The target, a type II toxin of the RelE/ParE family from Brevundimonas (possibly one domain of it): MTRVIWSAGARAELKKAYDYIAVENPAAAERTVARIEAAAEFVARRNIGRIGRRRGTFEKSVIGTRYILIYTRDEGLGETRIVTVLHSSRDYGR

The starting binder, a nanobody numbered sequentially along its chain: EVQLVESGGGVVQPGGSLRLSCVASRITFGNSARAWYRQTPGNQRDWLATIFRSGLLVYADSVKGRFTVSRDNAKNTVYLQMNSLRPEDTALYYCRDPLNGYWGQGTLVTVSS

Computed backbone of the complex, before any changes:
């Protein structure tokens, strides 16, 4: 079983996502953040993400949201570390 | 199957405190996000606060500074500490699993002299 670790940066990105959505809809913000966290648990149990742009990372689009998890895995330590969370439209629409 | 059970409700004077508990019946869901809501008769359930699996805590402005959420993962329990209670805090308080949509049955809090 691989344990999920949220970096300080990833946690900060979760708060930004929450705050952005919650201006109009706190319930949607709640659901979106919960979905992002559930996706992190899924990739920890099964490495289903794609090889990421940054060396040593994986990427997983979070179903039902516009967010992407960026993470690393350490099979020897049984850890999955969430490096950051990206908003697909804002972070890729440059 | 997941059951959420709230407890700790009761009658308290204005300015008083209560601590509510929400226990999940299945360990595999014990670490997921948990939210507190409340409902007065004839009204929709109002969101109060959420604790996320990552440790993120968010509060509605109406309770910020008076209510505190905490979690004991070993007991599959989330707590709502309510301080400086006011008569308008009188309501049925619910625990919710926002990802899966489960609700508890509620615990009644009455704030009156």
């Amino acid at each position: 079983m691989t344990r999920v670790i949220w970096s300080a940066g990833a946690r900060a990105e979760l708060k930004k996502a929450y705050d952005y959505i919650a201006v109009e809809n706190p319930a949607a913000a709640e659901r979106t953040v919960a979905r992002i966290e559930a996706a992190a648990e899924f990739v920890a149990r099964r490495n289903i993400g794609r090889i990421g742009r940054r060396r040593g990372t994986f990427e997983k689009s979070v179903i039902g949201t516009r967010y992407i998890l960026i993470y690393t895995r350490d099979e020897g330590l049984g850890e999955t570390r969430i490096v950051t969370v990206l908003h697909s439209s804002r972070d890729y629409g440059r | 199957e997941v059951q959420l059970v709230e407890s700790g409700g009761g009658v308290v004077q204005p300015g008083g405190s209560l601590r509510l508990s929400c226990v999940a019946s299945r360990i595999t869901f014990g670490n997921s996000a948990r939210a507190w809501y409340r409902q007065t008769p004839g009204n929709q359930r109002d969101w109060l606060a959420t604790i996320f699996r990552s440790g993120l805590l968010v509060y509605a402005d109406s309770v910020k500074g008076r209510f505190t959420v905490s979690r004991d993962n070993a007991k599959n329990t989330v707590y709502l500490q309510m301080n400086s209670l006011r008569p308008e805090d009188t309501a049925l308080y619910y625990c919710r699993d926002p990802l899966n949509g489960y609700w508890g049955q509620g615990t009644l809090v009455t704030v009156s002299s």

The site is mostly helical. On the target, Leu14, Tyr18, Val33 and Ala34 offer nonpolar surface beside a strand residue, Trp6, while Glu30, Glu37 and Glu41 supply negative charge. The binder's CDR2 reaches Tyr18 and Glu37, its CDR3 reaches Ala34 and Arg35, and both loops join the framework residue Tyr37 around the target's Glu30.

All structures and effects here are computed, and none has been confirmed by experiment. Each design is made from, and compared with, the best one so far, called the incumbent.

What do A35Y and S54T do to predicted affinity for the target? They lower it sharply. The binder's Ala35, in CDR1, only grazes the target's Glu30, while Ser54, in CDR2, lies against Trp6 and hydrogen-bonds to Glu37. The variant has no reliable placement. Threonine keeps the hydroxyl, so the much bulkier tyrosine is the likelier culprit, but the pair cannot be separated.

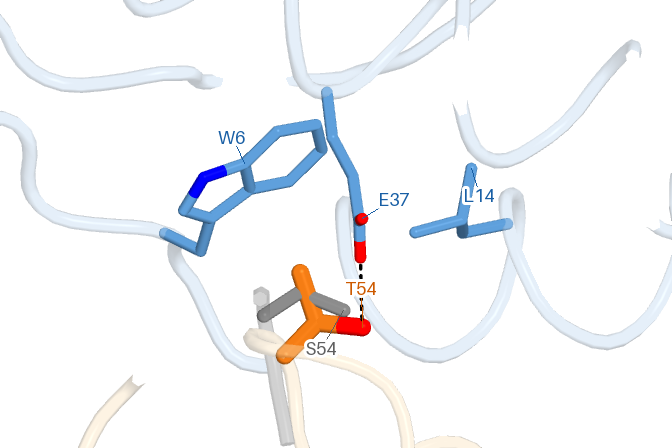
S54T near the target's Trp6, Leu14 and Glu37, with the old side chain gray, the new one orange and target residues blue. The close-ups each come from a single predicted structure, whose polar contacts are dashed; the text counts only contacts that most of the models share.

Could G55R and R96D give the binder a tighter modelled hold? No, a far looser one, with no dependable pose. Gly55, in CDR2, has no lasting contact, but Arg96, in CDR3, forms a salt bridge with the target's Glu30. Aspartate would turn that attraction into repulsion, which may outweigh any benefit from the target's nearby Arg31.

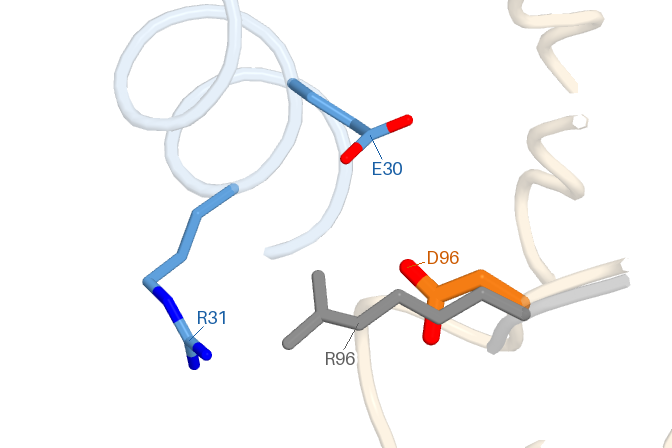
R96D laid onto the earlier pose, with the target's Glu30 and Arg31.

Is the interaction likely to be reinforced by G55S and P98S? No, it is likely left as is. Serine at 55 stays clear of the target. In CDR3, Pro98 rests against the target's Glu30, whereas serine only brushes it, and the binder's Tyr37 loses its hydrogen bond to that glutamate. Those losses apparently cost little, and the incumbent stays.

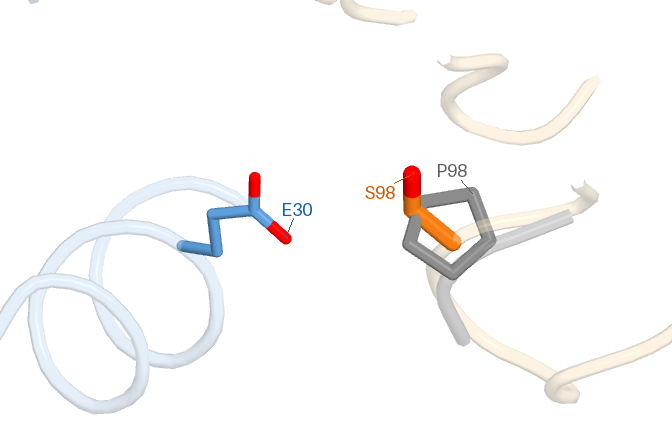
P98S beside the target's Glu30, with the old binder laid onto the new pose.

Do S54N and L99V compromise predicted binding? Yes, severely, and the pose becomes uncertain. Asparagine alters the reach of the side chain that bonds to the target's Glu37. Valine shortens the CDR3 leucine that covers the target's Ala34 and Arg35. Either change could spoil a close fit.

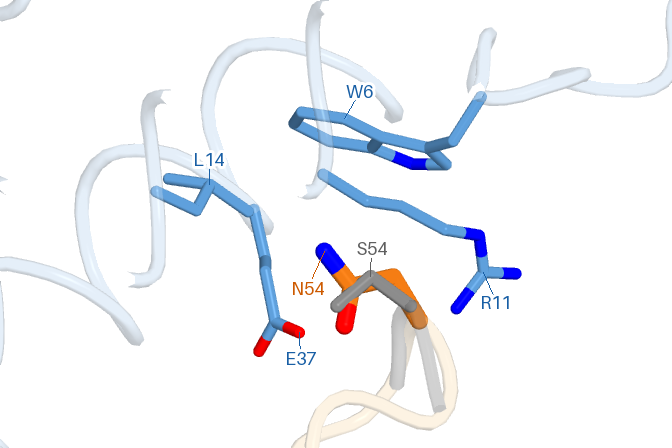
S54N with the target's Trp6, Arg11, Leu14 and Glu37.

Is the P98A variant predicted to be the better binder? No, it is predicted comparable, so the incumbent stands. Alanine leans on the target's Glu30 as proline does, although the hydrogen bond from the binder's Tyr37 again disappears. The proline ring seems dispensable when something small takes its place.

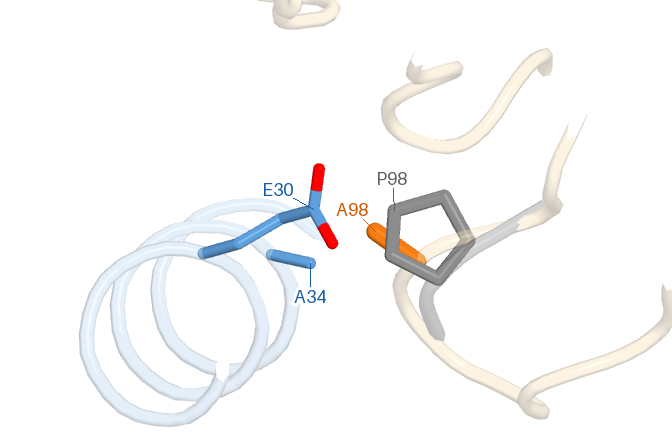
P98A with the target's Glu30 and Ala34.

Would you rate T50E with P98A as positive, negative or null for affinity? Strongly negative, most likely. The binder's Thr50, in CDR2, hydrogen-bonds to the target's Glu30, and the variant finds no trustworthy pose. Since P98A alone is tolerated, the evidence points to T50E, which presumably sets one negative charge against another.

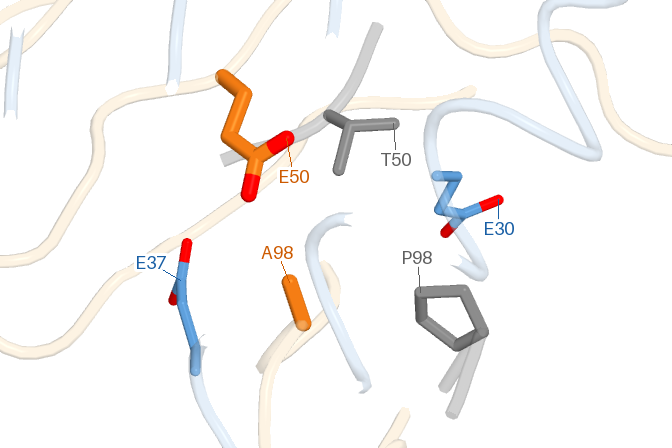
T50E and P98A with the target's Glu30 and Glu37.

What do F52M and S54V do to computed affinity? They lower it, leaving the pose in doubt. The binder's Phe52, in CDR2, spreads its ring across the target's Tyr18, Glu30, Val33 and Glu37. Methionine is nonpolar but lacks that flat face, and valine at 54 has no hydroxyl to offer Glu37. Both could contribute.

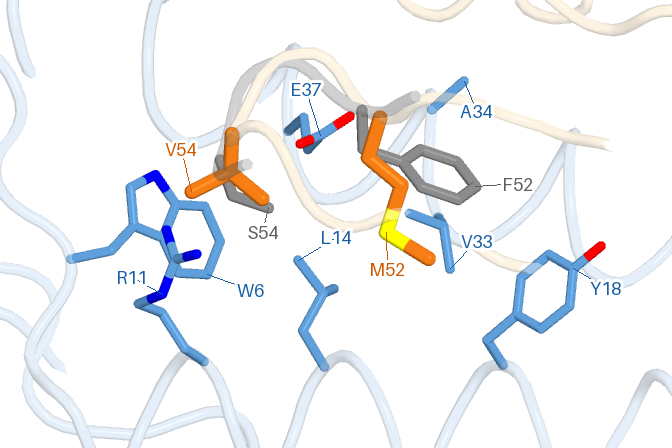
F52M and S54V amid target residues including Trp6, Tyr18, Val33 and Glu37.

Could T50K and G55R tighten the predicted hold? No, it stays similar, and neither is kept. Lysine replaces threonine's hydrogen bond to the target's Glu30 with a salt bridge, and arginine at 55 just skims the target's Arg11. Perhaps offsetting the bridge, the binder's Tyr37 loses its bond to Glu30 and Leu99 leaves the target's Ala34. Tolerance of G55R here also casts suspicion on R96D in the earlier pair.

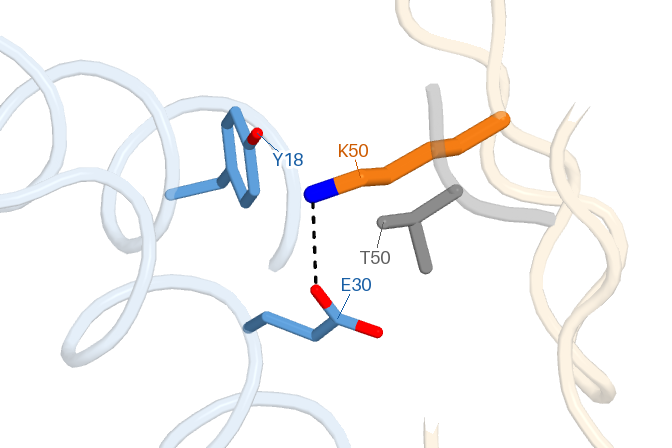
T50K with the target's Tyr18 and Glu30.

Are L56Y and V58R likely to reinforce the interaction? No, they likely undermine it, and no clear pose emerges. In CDR2, Leu56 touches the target's Leu14 and Lys15, and Val58 touches its Tyr18. Both replacements are larger and more polar, which may suit this surface poorly, and arginine would bring positive charge toward Lys15.

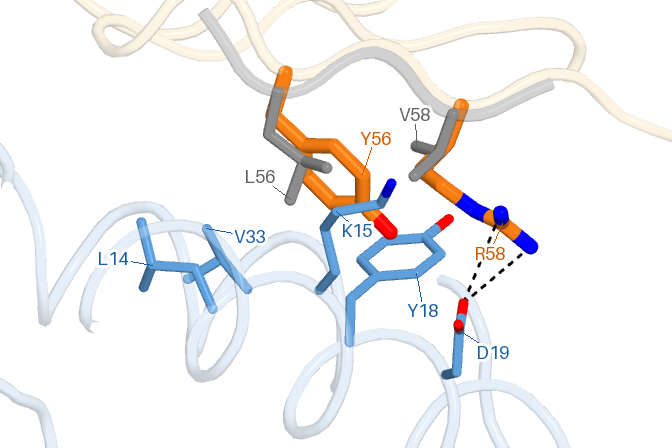
L56Y and V58R with the target's Leu14, Lys15, Tyr18, Asp19 and Val33.

Does F52R compromise modelled binding? Yes, it does. The binder can no longer be placed with any assurance. Arginine might seem a good partner for the target's Glu30 and Glu37, but phenylalanine also covers Tyr18 and Val33. This single replacement suggests that the aromatic cover is worth more here than a complementary charge.

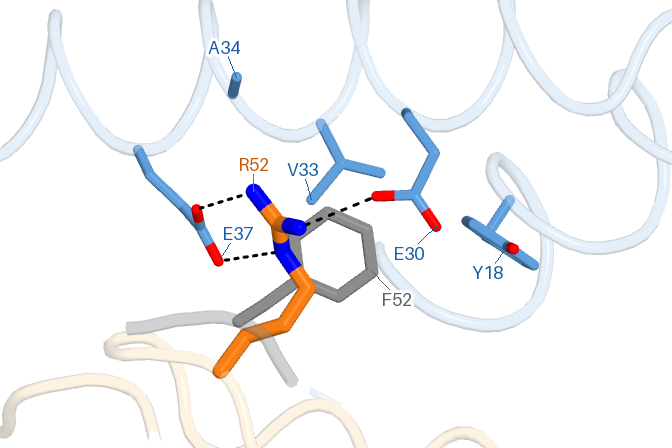
F52R with the target's Tyr18, Glu30, Val33, Ala34 and Glu37.

Is the G55L variant predicted to bind better? No, about equally well, and glycine stays. Leucine makes no persistent contact with the target, just as glycine and serine make none. Added nonpolar bulk presumably helps only where there is a surface for it to meet.

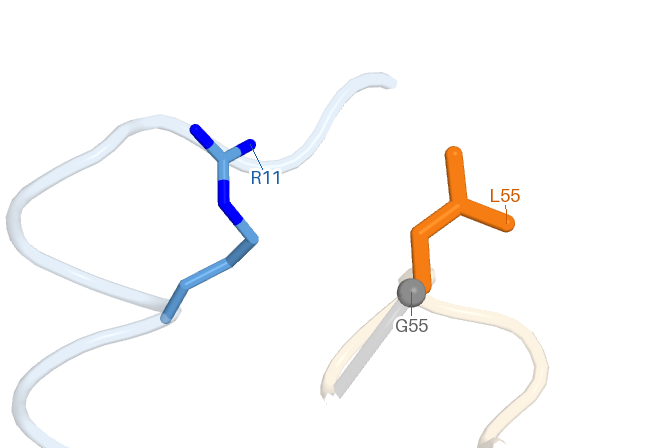
G55L with the target's Arg11.

Is T50F positive, negative or null for affinity? Strongly positive, most likely, and this design becomes the incumbent. Threonine's hydrogen bond to the target's Glu30 gives way to a ring lying against Tyr18, Glu30 and Val33. The ring plausibly fills nonpolar space that threonine leaves open and that lysine, with its salt bridge, does not exploit.

Its neighbours adjust. The binder's Phe52 trades the target's Glu30 for Leu14, Tyr37 settles against Glu30, and Leu99 reaches Ala38, while Ser54 slips off Trp6 and Leu56 off Leu14.

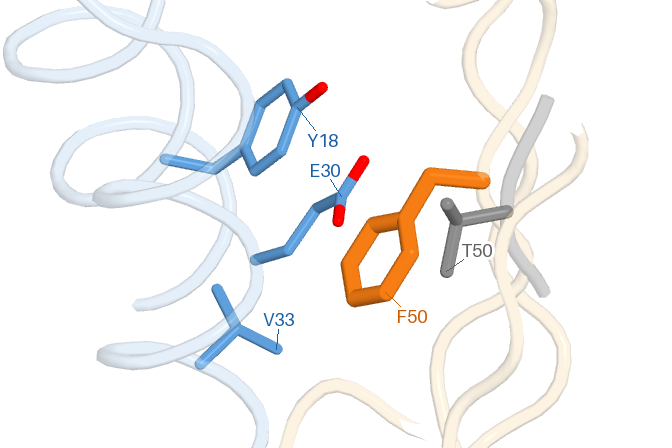
T50F with the target's Tyr18, Glu30 and Val33.

What do S54T and L99Y do to expected affinity? They raise it, and both are carried forward. In the incumbent, Ser54 retains only a backbone hydrogen bond to the target's Glu37. Threonine keeps it, restores the side-chain bond and nestles against Trp6 and Glu37. Tyrosine at 99 covers the same target residues as leucine, Ala34, Arg35 and Ala38, with a broader face. Either may supply the gain, and threonine's acceptance here makes A35Y more suspect in the first design.

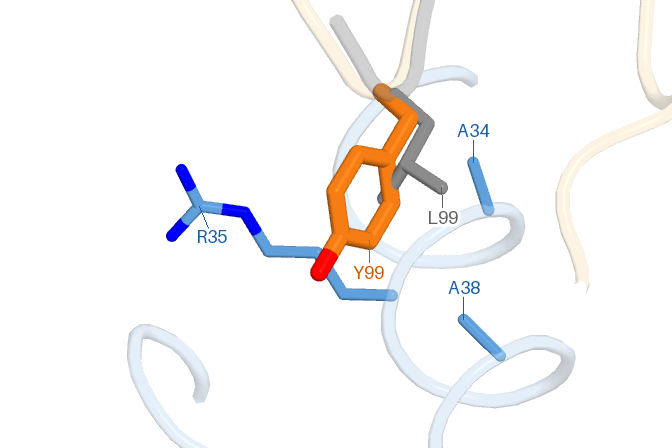
L99Y with the target's Ala34, Arg35 and Ala38.

Could F52N and R53S give a tighter computed hold? No, a much looser one, without a settled pose. Asparagine removes the ring that now spans the target's Leu14, Tyr18, Val33 and Glu37. Serine removes the salt bridge from Arg53, in CDR2, to the target's Glu41. Losing the ring would fit the result for F52R, though this pair does not isolate it.

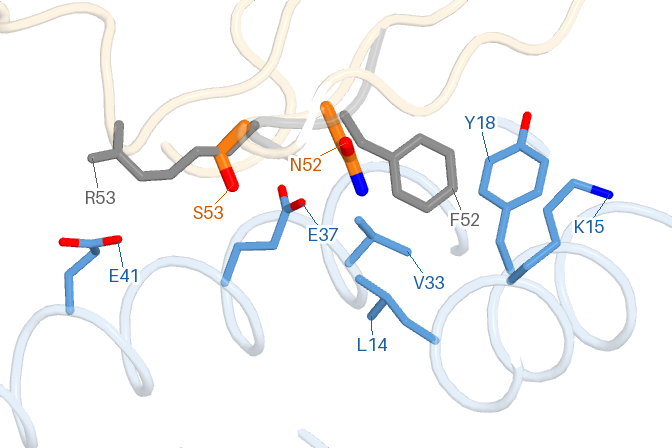
F52N and R53S laid onto the earlier pose, near the target's Leu14, Tyr18, Val33, Glu37 and Glu41.

Is the interaction likely to be strengthened by N31F and F50Y? No, it is likely to be badly undermined, and the placement is unreliable. Tyrosine adds a hydroxyl to the ring beside the target's Tyr18, Glu30 and Val33, where it may lack room. The binder's Asn31, in CDR1, has no regular target contact, but phenylalanine there could disturb the loop, so the blame stays open.

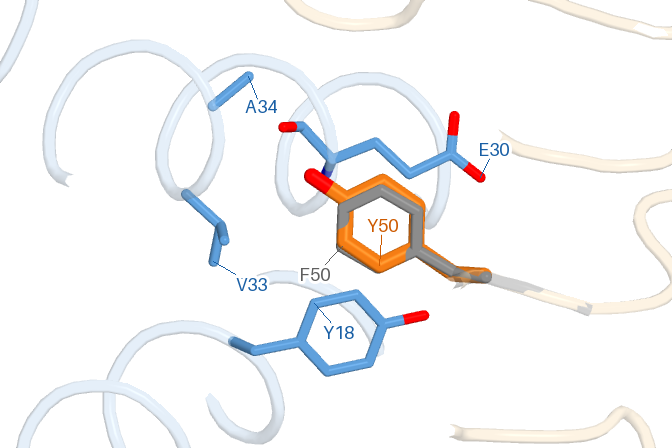
F50Y laid onto the earlier pose, with the target's Tyr18, Glu30, Val33 and Ala34.

Do G30E and P98R compromise predicted binding? Yes, heavily, leaving no credible pose. The binder's Gly30, in CDR1, sits at the edge of the target's Glu37, Ala38 and Glu41, an unwelcoming place for another acid. Pro98 fits against the target's Glu30 and Ala34, where small substitutes were tolerated but arginine may be too long. Either explanation could hold.

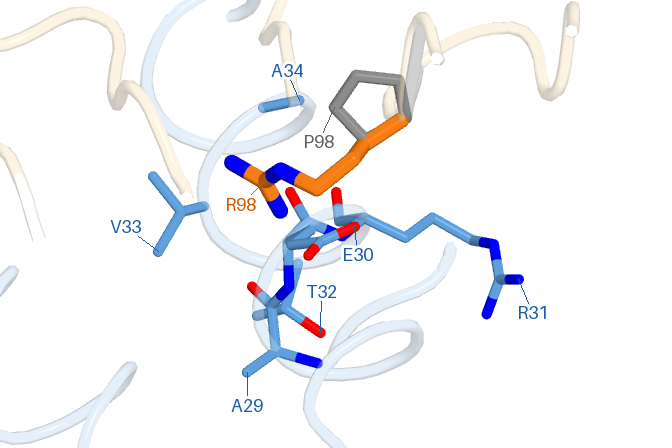
P98R laid onto the earlier pose, with target residues Ala29 through Ala34.

Is the variant with N31L and V58I predicted to be the better binder? No, it is predicted far worse, with an unresolved pose. Isoleucine only slightly enlarges the valine touching the target's Lys15 and Tyr18, and Asn31 has no stable contact to lose. The contacts do not explain so large a drop, although this again puts a nonpolar residue at binder position 31.

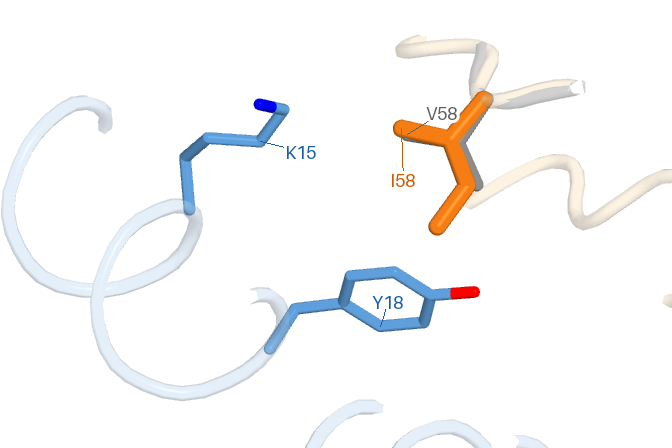
V58I laid onto the earlier pose, with the target's Lys15 and Tyr18.

Would you rate R53A with G101D as positive, negative or null for affinity? Positive, most likely, and both enter the incumbent. Alanine gives up arginine's salt bridge to the target's Glu41 but keeps the backbone hydrogen bond and close contact with Glu37. Position 101, in CDR3, stays away from the target as either residue. The contacts leave the gain unexplained, but the Glu41 bridge is evidently not essential in this design.

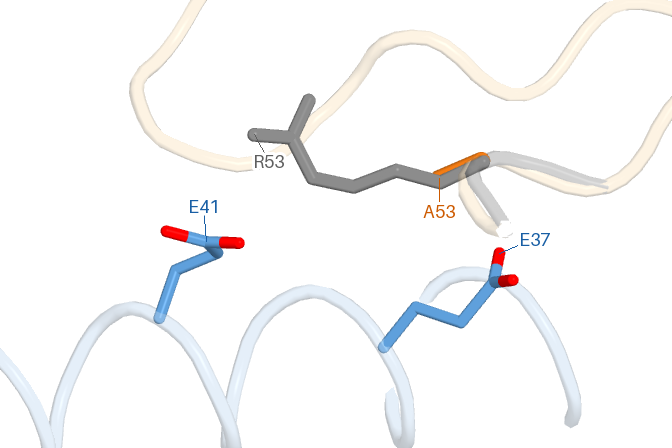
R53A with the target's Glu37 and Glu41.

What do A53S and T54S do to predicted affinity? They lower it greatly, so the incumbent remains. Serine at 53 adds a hydrogen bond to the target's Glu37. At 54, however, threonine lies against Trp6 and Glu37 and bonds to Arg11 and Glu37, while serine only grazes those last two. Threonine's methyl may help seat the loop, or the new hydroxyl at 53 may compete for Glu37. Serine served at 54 earlier, so context probably matters.

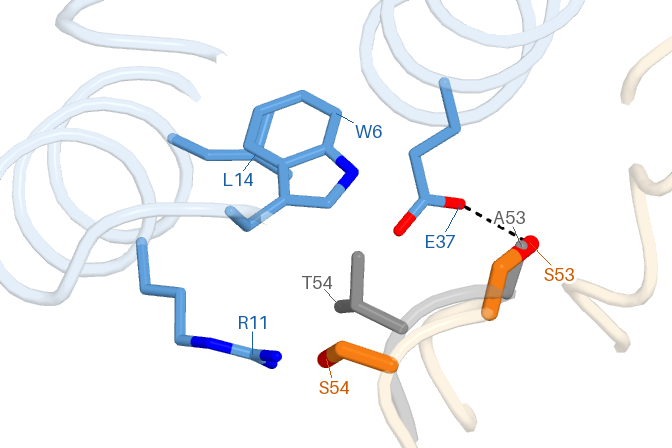
A53S and T54S with the target's Trp6, Arg11, Leu14 and Glu37.

The best design overall carries T50F, R53A, S54T, L99Y and G101D. It is predicted to bind far better than the starting nanobody, with a confidently modelled interface.

Its sequence: EVQLVESGGGVVQPGGSLRLSCVASRITFGNSARAWYRQTPGNQRDWLAFIFATGLLVYADSVKGRFTVSRDNAKNTVYLQMNSLRPEDTALYYCRDPYNDYWGQGTLVTVSS

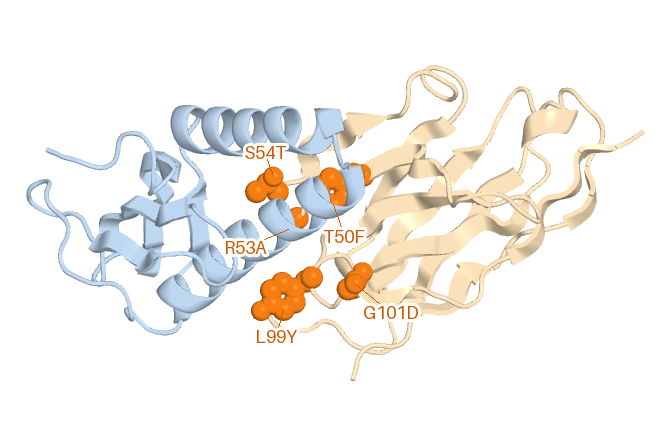
The final complex, with the target pale blue, the binder pale orange and the side chains that differ from the start as orange spheres.

The predictions favor, above all, phenylalanines at binder positions 50 and 52, covering the target's nonpolar patch around Tyr18 and Val33, with Val58 alongside. Phe50 is the one gain traced to a single replacement. Around the target's Glu30, they favor hydrogen-bond donors in the framework's Tyr37 and Trp47, a positive partner in Arg96, and a compact residue at 98.

At the target's Glu37, the favored arrangement is a backbone bond from Ala53 and a hydroxyl from Thr54, which also reaches Trp6. A broad side chain such as Tyr99 suits the target's Ala34, Arg35 and Ala38. Position 55 accepts varied residues without evident benefit.

The predictions argue against acids facing the target's glutamates and against giving up the ring at 52. With less certainty, because these replacements come in pairs, they also discourage bulk at 35, 56, 58 and 98, a hydroxyl on the ring at 50, and nonpolar residues at 31. On this target, they reward well-fitted nonpolar contact more clearly than an added salt bridge or hydrogen bond.